The target was an FHA domain-containing protein.

Target sequence: MGILDNFEKGLERAVNGAFVKTFKSGLQPVEIAAQLRRELDTHAAVVDRDLILVPNSFTLRVSRADAERMASIGTALTDQLRQAVEKHASSQGYQFAGVVQVGFREDDAVSEGVLEIDSRTAEGSVTWMPVVDVAGTRHPLPVGRTVIGRGSDADITVDDPGTSRRHVEIAWDGSRAQVRDLGSTNGSELNGAPVTKAPLPPESVIRIGRTAITFRVVPQATEERGGRGTRGQRHDDGFWGAS

Starting binder sequence: SSEEELFAKMRMLIFMGMQNDEMPEELKAEMQEFHDKVKAGELSDEEAMRQGMRFVREVLKFMKEQNQ

Predicted structure:
Amino acid sequence: MGILDNFEKGLERAVNGAFVKTFKSGLQPVEIAAQLRRELDTHAAVVDRDLILVPNSFTLRVSRADAERMASIGTALTDQLRQAVEKHASSQGYQFAGVVQVGFREDDAVSEGVLEIDSRTAEGSVTWMPVVDVAGTRHPLPVGRTVIGRGSDADITVDDPGTSRRHVEIAWDGSRAQVRDLGSTNGSELNGAPVTKAPLPPESVIRIGRTAITFRVVPQATEERGGRGTRGQRHDDGFWGAS
Amino acid sequence: SSEEELFAKMRMLIFMGMQNDEMPEELKAEMQEFHDKVKAGELSDEEAMRQGMRFVREVLKFMKEQNQ
Repeated sequence: MGILDNFEKGLERAVNGAFVKTFKSGLQPVEIAAQLRRELDTHAAVVDRDLILVPNSFTLRVSRADAERMASIGTALTDQLRQAVEKHASSQGYQFAGVVQVGFREDDAVSEGVLEIDSRTAEGSVTWMPVVDVAGTRHPLPVGRTVIGRGSDADITVDDPGTSRRHVEIAWDGSRAQVRDLGSTNGSELNGAPVTKAPLPPESVIRIGRTAITFRVVPQATEERGGRGTRGQRHDDGFWGAS
Repeated sequence: SSEEELFAKMRMLIFMGMQNDEMPEELKAEMQEFHDKVKAGELSDEEAMRQGMRFVREVLKFMKEQNQ
């Protein structure tokens, strides 16, 4: 992208000792994501044999200097942090009691470069939804079998001449997924290894031809008999910014 | 202010790269090691600047390839 090229050249001209100093002393987004993942792990509570509940509301208390840095990035940061929390929970089999919310708060008692997280469980309906991400598109998986391939009769059609018309099948039984190669010409890989039939853990990557298929189990906020929204589309984002 | 905006974008770019499953794991491991060394004061300012720019270029290259 032309804008990113100009960004790179601008950054090269601006990089100096001040950049290194602020990197060393300031709080970084990657550190925030790491501490949020740890917050999930340390507050995970086994509620039932198959239910591990974690907090879903996070207040990130930071110094004024760090708050200003985070504000200059904008809502894209909190969106990515929410996604990081959701991704970690999915991979660990954690569940949320409500929509994940992440927000910053300036706190005089917090030193520059330090993060304090206040987490809590805020009630709301959450349904865990199995999905596959294919070519930048997220596809919900129903209970049952989903066929992926080049053919128009596949449930998910990929534009990849290196795939068979019906290449792989993902079976979801409501709690576990399984992948099966349907006798494809070029074969299938699961996490870099050839596969014919195998369990499909969350965050696994299936490769067919040049196409990567990422299986995830993501939280979905369940609206109380609410109106119907457009599927897969960004909607009301009132849970950010205003507070 | 202009420099702060550039640095903010750089931080976000690195974070997005680290979050991306399609990013090579070897590159993500190198980026994490770099981050840790800078925070520990184990790199000179010159080396930190050089390596930081290297990783920015790697992430930008990857994002351009994904865009087509």

All structures and binding effects described here came from computation, not from measurement.

## Mutant 1: F15Y, K64E

In the starting binder, the first template, F15 lay among target P29, V30, A33, L77, Q80 and L81, and K64 formed a salt bridge with target D5. With F15Y and K64E, the binder was predicted to bind more weakly than the template. No reliable complex emerged, but a buried hydroxyl or repulsion from D5 could have been responsible.

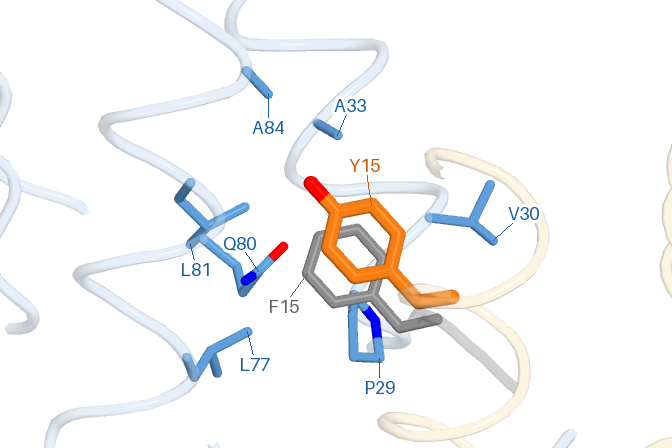
F15Y near target P29, V30, L77 and L81, with the old side chain gray, the new one orange and target residues blue. Dashes in these pictures mark polar contacts in a single prediction; the discussion ignores those that don't recur across predictions.

## Mutant 2: L6Q, M49Y

Binder L6, in helix 1, touched target F7 and G10; M49, in helix 3, touched target V15, N16, F19 and V20. Once L6Q and M49Y were introduced, predicted binding became tighter, and this mutant became the template. Q6 met target N6, G10 and L11, while Y49 covered target L11, V15 and F19. The ring probably suited that nonpolar patch, although neither substitution was tested alone.

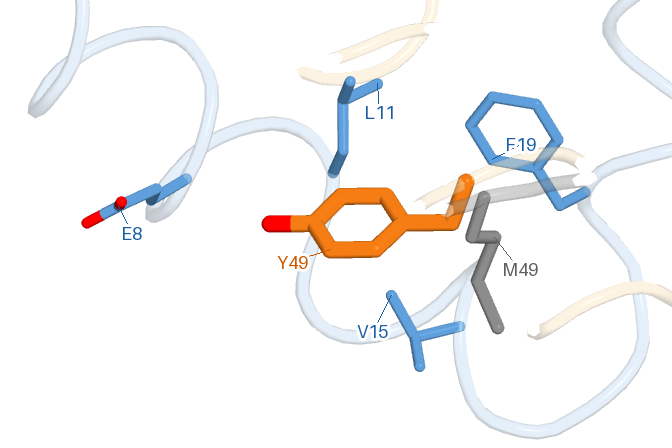
M49Y near target L11, V15 and F19, with the old binder laid onto the new pose.

## Mutant 3: Q19L, R57S

The backbone of binder Q19 hydrogen-bonded to target K87, while R57 touched target L4 and paired with E8. When Q19L and R57S entered the template, predicted binding was greatly weakened. The binder could not be placed reliably; losing the arginine's salt bridge may have contributed.

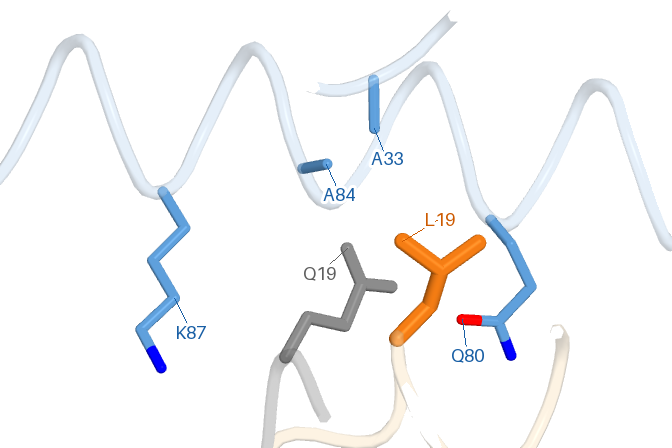
Q19L near target Q80, A84 and K87.

## Mutant 4: Q6E, K9Q

Binder Q6 rested on target N6, G10 and L11, and K9 on target F7 and F239. The mutant carrying Q6E and K9Q was predicted to bind far more weakly than the template. Its position was uncertain, but a carboxylate was probably costly to bury beside nonpolar residues.

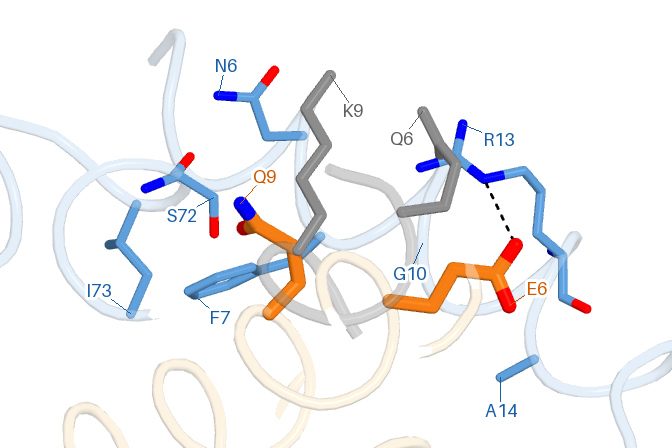
Q6E and K9Q near target N6, F7 and G10.

## Mutant 5: Q6W, Q19D, N20E

Binder Q6 faced target N6, G10 and L11; Q19 bonded through its backbone to target K87, which loop residue N20 only grazed. Once Q6W, Q19D and N20E were introduced, the binder became far weaker in the prediction. W6 reached target F7 and A14, and D19 formed a salt bridge with K87, but the pose shifted and binder F7 lost target L11 and F23. The bulky indole may have displaced existing packing.

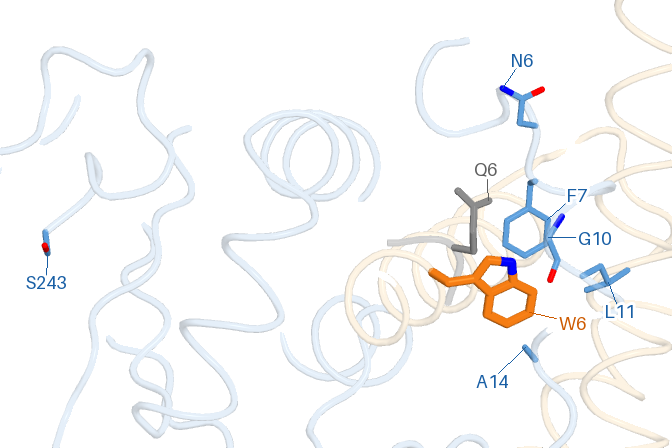
Q6W near target F7, G10, L11 and A14.

## Mutant 6: A48T, L60Q

In binder helix 3, A48 touched target F19, and L60 touched target I3, L4 and W240. When A48T and L60Q were introduced, computed binding fell sharply. The binder shifted, placing T48 on target V20 and Q60 on target F7 and E8. Both replacements were more polar and probably fitted the original hydrophobic sites poorly.

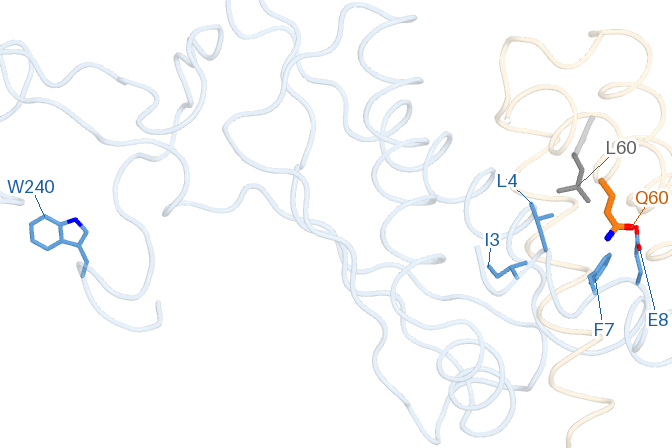
L60Q near target I3, L4, F7, E8 and W240.

## Mutant 7: F7M, V38T, D45Y

Binder F7 contacted target L11, A14, F19, T22 and F23. V38 also touched F23, and D45 hydrogen-bonded to the target backbone from A18 to V20. With F7M, V38T and D45Y, the binder was predicted to bind much more weakly. No dependable pose was found; removing the aspartate's hydrogen bonds was one plausible cause.

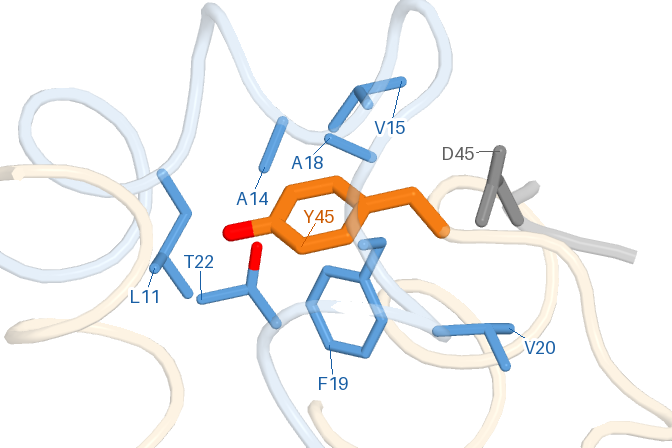
D45Y near target A18, F19 and V20, with the mutant laid onto the template's pose.

## Mutant 8: E3A, M10V

Binder E3 hydrogen-bonded to the backbone of target A14, and M10 lay against target F7, F19 and F23. Once E3A and M10V were made, predicted binding became far weaker. A3 made no lasting contact, and V10 exchanged target F7 for L11. Both side chains may have been too short for their former roles.

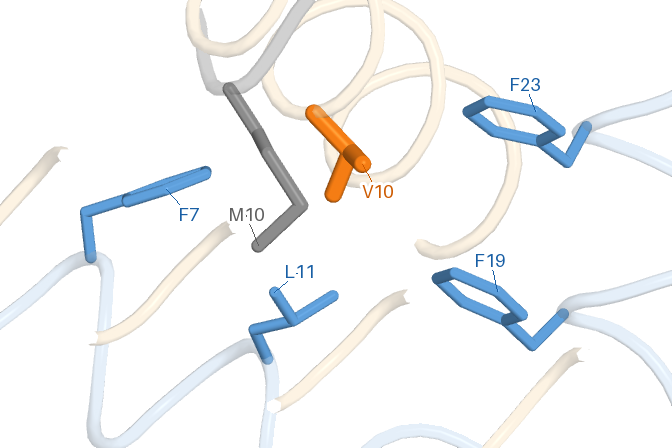
M10V near target F7, L11, F19 and F23.

## Mutant 9: L43F, V56Q

Binder loop residue L43 brushed target V20, and V56 sat against target F7. When L43F and V56Q entered the template, modelled binding was greatly weakened. The complex was too uncertain to interpret, though an amide was probably a poor partner for that phenyl ring.

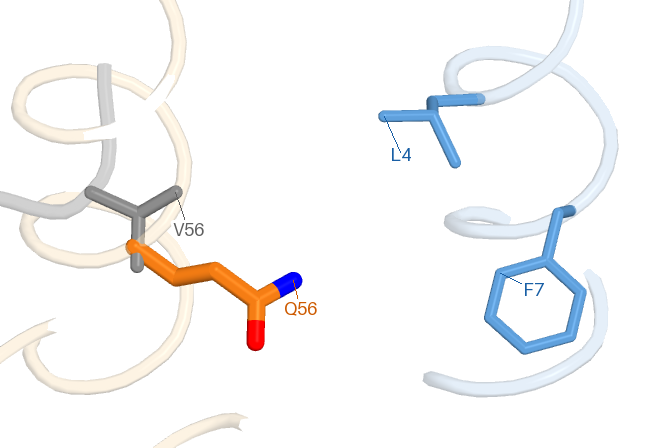
V56Q near target L4 and F7.

## Mutant 10: R11M, L13F, F34Y

Binder R11 hydrogen-bonded to the backbone of target T22 and F23, L13 touched target F7, F239 and W240, and F34 touched F23. The mutant with R11M, L13F and F34Y was predicted to bind more weakly than the template. M11 touched F23 without those bonds, F13 met only target L4 and F7, and Y34 merely grazed target F19. Any of these losses could have mattered.

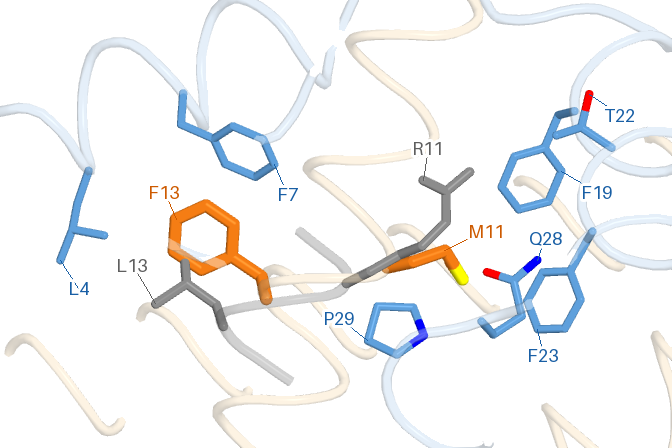
R11M and L13F near target L4, F7, T22 and F23.

## Mutant 11: F7I, M12F, E46K

Binder F7 lay on target L11, A14, F19, T22 and F23, and M12 on target P29, I73, A76, L77, Q80 and F239. E46 had no stable partner. Once F7I, M12F and E46K were introduced, the binder became tighter in the prediction and was adopted as the template.

I7 kept every partner except A14, F12 kept I73, A76, L77 and Q80, and K46 scarcely reached target V15. A rigid ring at position 12 may have fitted better than flexible methionine, but its effect was not isolated.

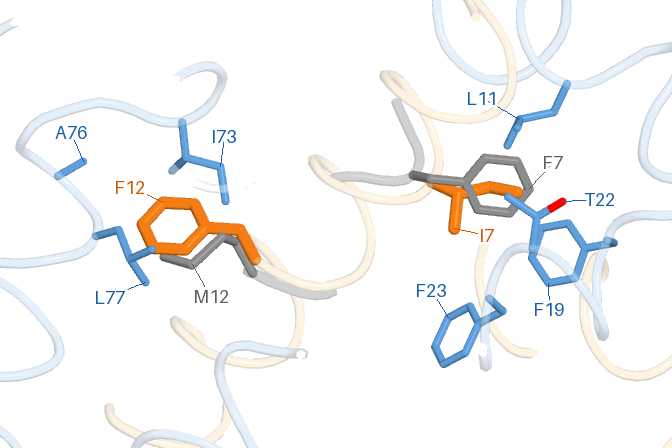
M12F and F7I near target L11, F19, F23, I73 and L77.

## Mutant 12: E3N, Y49M

Binder E3 bonded to the backbone of target A14, and Y49 covered target L11, V15 and F19. When E3N and Y49M were introduced, predicted binding dropped steeply. N3 only brushed target N16, M49 missed L11, and binder Q6 and I7 lost L11 too. The original pair probably helped seat both helices around that leucine.

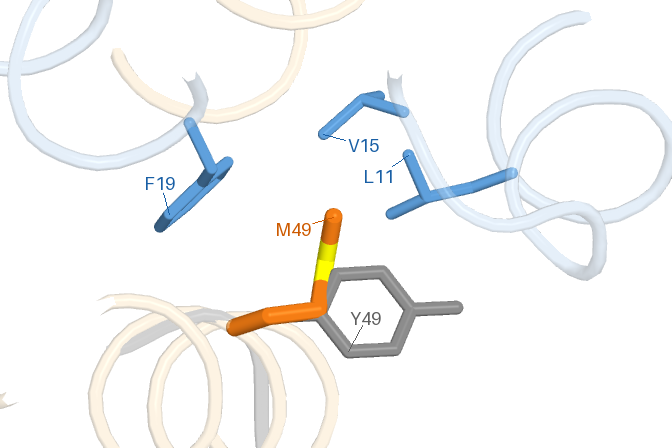
Y49M near target L11, V15 and F19, with the old binder laid onto the new pose.

## Mutant 13: E3G, F34W, M53L

Binder E3, F34 and M53 contacted target A14, F23 and F7, respectively. With E3G, F34W and M53L, the binder was expected to bind far more weakly than the template. No trustworthy pose was available to explain this, although glycine could have loosened helix 1, and tryptophan could have crowded F23.

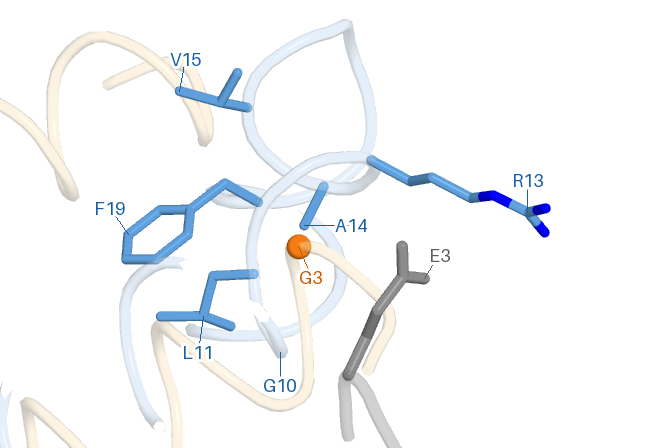
E3G near target L11 and A14, with the mutant laid onto the template's pose.

## Mutant 14: K9A, Q19L

Binder K9 leaned on target F7, while Q19 hydrogen-bonded to target R37 and, through its backbone, K87. Once K9A and Q19L were made, computed binding became far weaker. The placement was unreliable, but alanine presumably offered less packing surface, and leucine could not replace the amide's hydrogen bond.

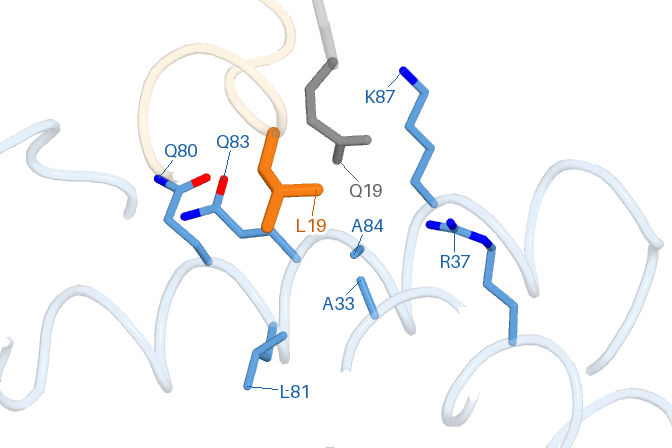
Q19L near target R37, A84 and K87.

## Mutant 15: Q19L, S44K

Binder Q19 again started with bonds to target R37 and K87, and loop residue S44 lightly touched target V20. When Q19L and S44K entered the template, predicted binding was weakened. L19 kept the backbone bond and met target A84 but lost R37, while K44 remained peripheral. The missing hydrogen bond seemed the likelier cause.

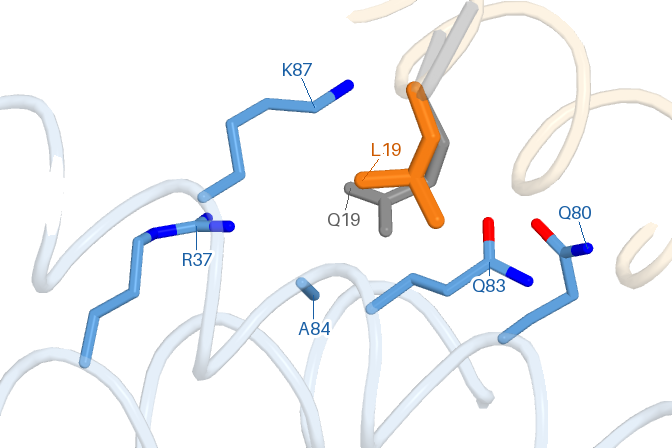
Q19L near target R37, Q80, A84 and K87.

## Mutant 16: M10I, L13D

Binder M10 and L13 both touched target F7, and M10 also reached target F19. The mutant bearing M10I and L13D was predicted to bind much more weakly. It had no well-defined pose. A charge beside the aromatic ring was probably unfavorable, and both replacements tend to support helices less well.

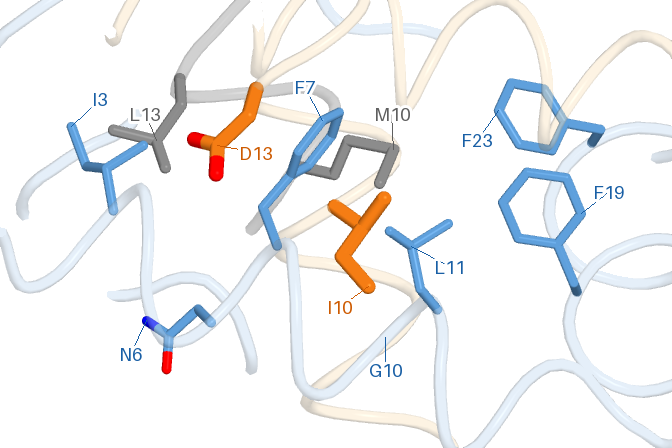
M10I and L13D near target F7, L11 and F19.

## Mutant 17: F12Y, Y49R

Binder F12 rested on target I73, A76, L77 and Q80, and Y49 on target L11, V15 and F19. Once F12Y and Y49R were introduced, the binder became weaker in the prediction. Y12 added target P29, W240 and a hydrogen bond to the A76 backbone, but R49 retained only F19. The lost hydrophobic cover may have outweighed those additions.

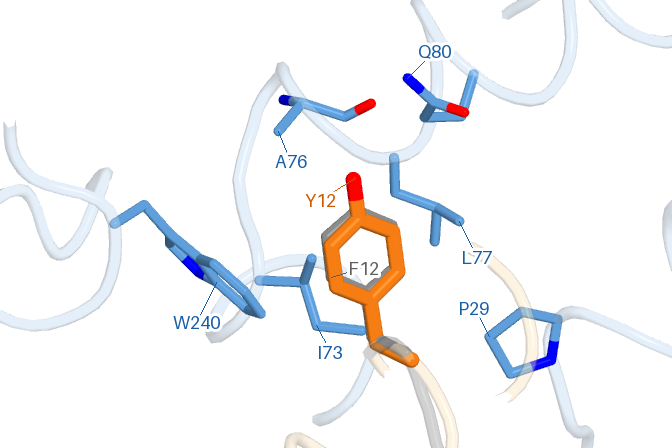
F12Y near target P29, A76, L77 and W240.

## Mutant 18: Q6L, R11Q

Binder Q6 touched target G10 and L11. R11 bonded to the backbone of target F23 and S25 but lay near the like charge of target R69. When Q6L and R11Q entered the template, predicted binding was greatly improved, and both were kept.

L6, the starting residue restored, added target F7 and F239. Q11 retained the F23 hydrogen bond and the packing against target F23 and Q28. Better nonpolar burial and relief of repulsion may both have helped.

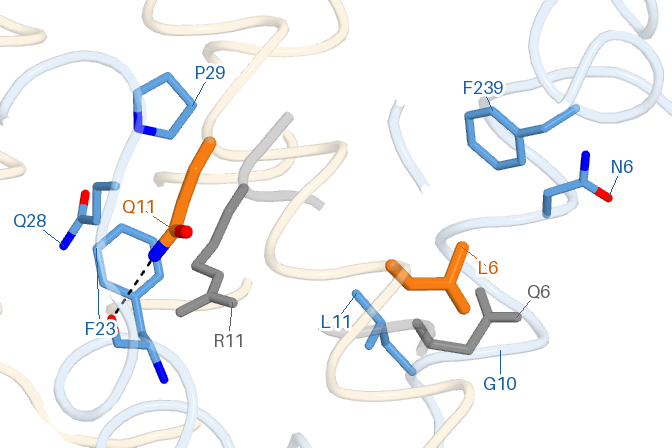
R11Q and Q6L near target G10, L11, F23, Q28 and F239.

## The resulting design

Mutant 18 was the best design overall, predicted to bind far more strongly than the starting binder through a confidently modelled interface. It carried F7I, R11Q, M12F, E46K and M49Y.

Final sequence: SSEEELIAKMQFLIFMGMQNDEMPEELKAEMQEFHDKVKAGELSDKEAYRQGMRFVREVLKFMKEQNQ

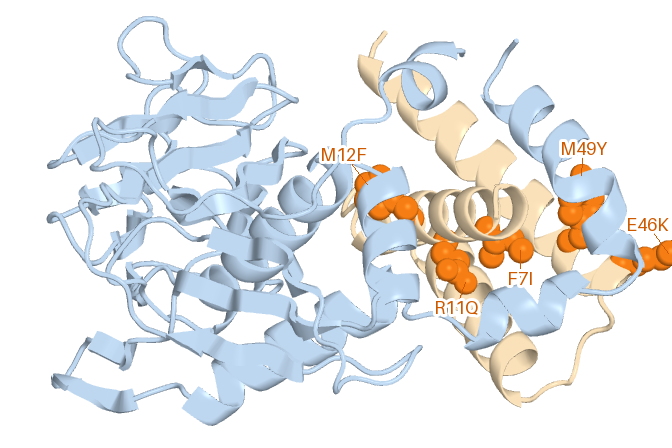
The final complex, with the target pale blue, the binder pale orange and side chains that differ from the start as orange spheres.

The predictions favored a broad hydrophobic face, although substitutions always came in groups, so individual preferences remained inferences. Binder L6, I7, M10 and L13 supplied nonpolar side chains to the target patch of F7, L11, F19 and F23. Aromatic Y49 extended this cover over target V15, while F34, V56 and L60 met target F23, F7 and L4, respectively. Phenylalanines at binder positions 12 and 15 suited the patch around target P29, I73, L77 and L81.

Polar residues were favored where they had partners: binder Q11 and D45 at the target backbone, and Q19 near target R37 and K87. Glutamate was also preferred at binder position 3, beside target A14. The predictions argued against removing these groups, against added charge or polarity at binder positions 13, 15, 56 and 60, against charge at 6 or 49, and against tryptophan at 6 or a β-branched residue at 10. At position 11, near target R69, they favored a neutral side chain that could still donate a hydrogen bond.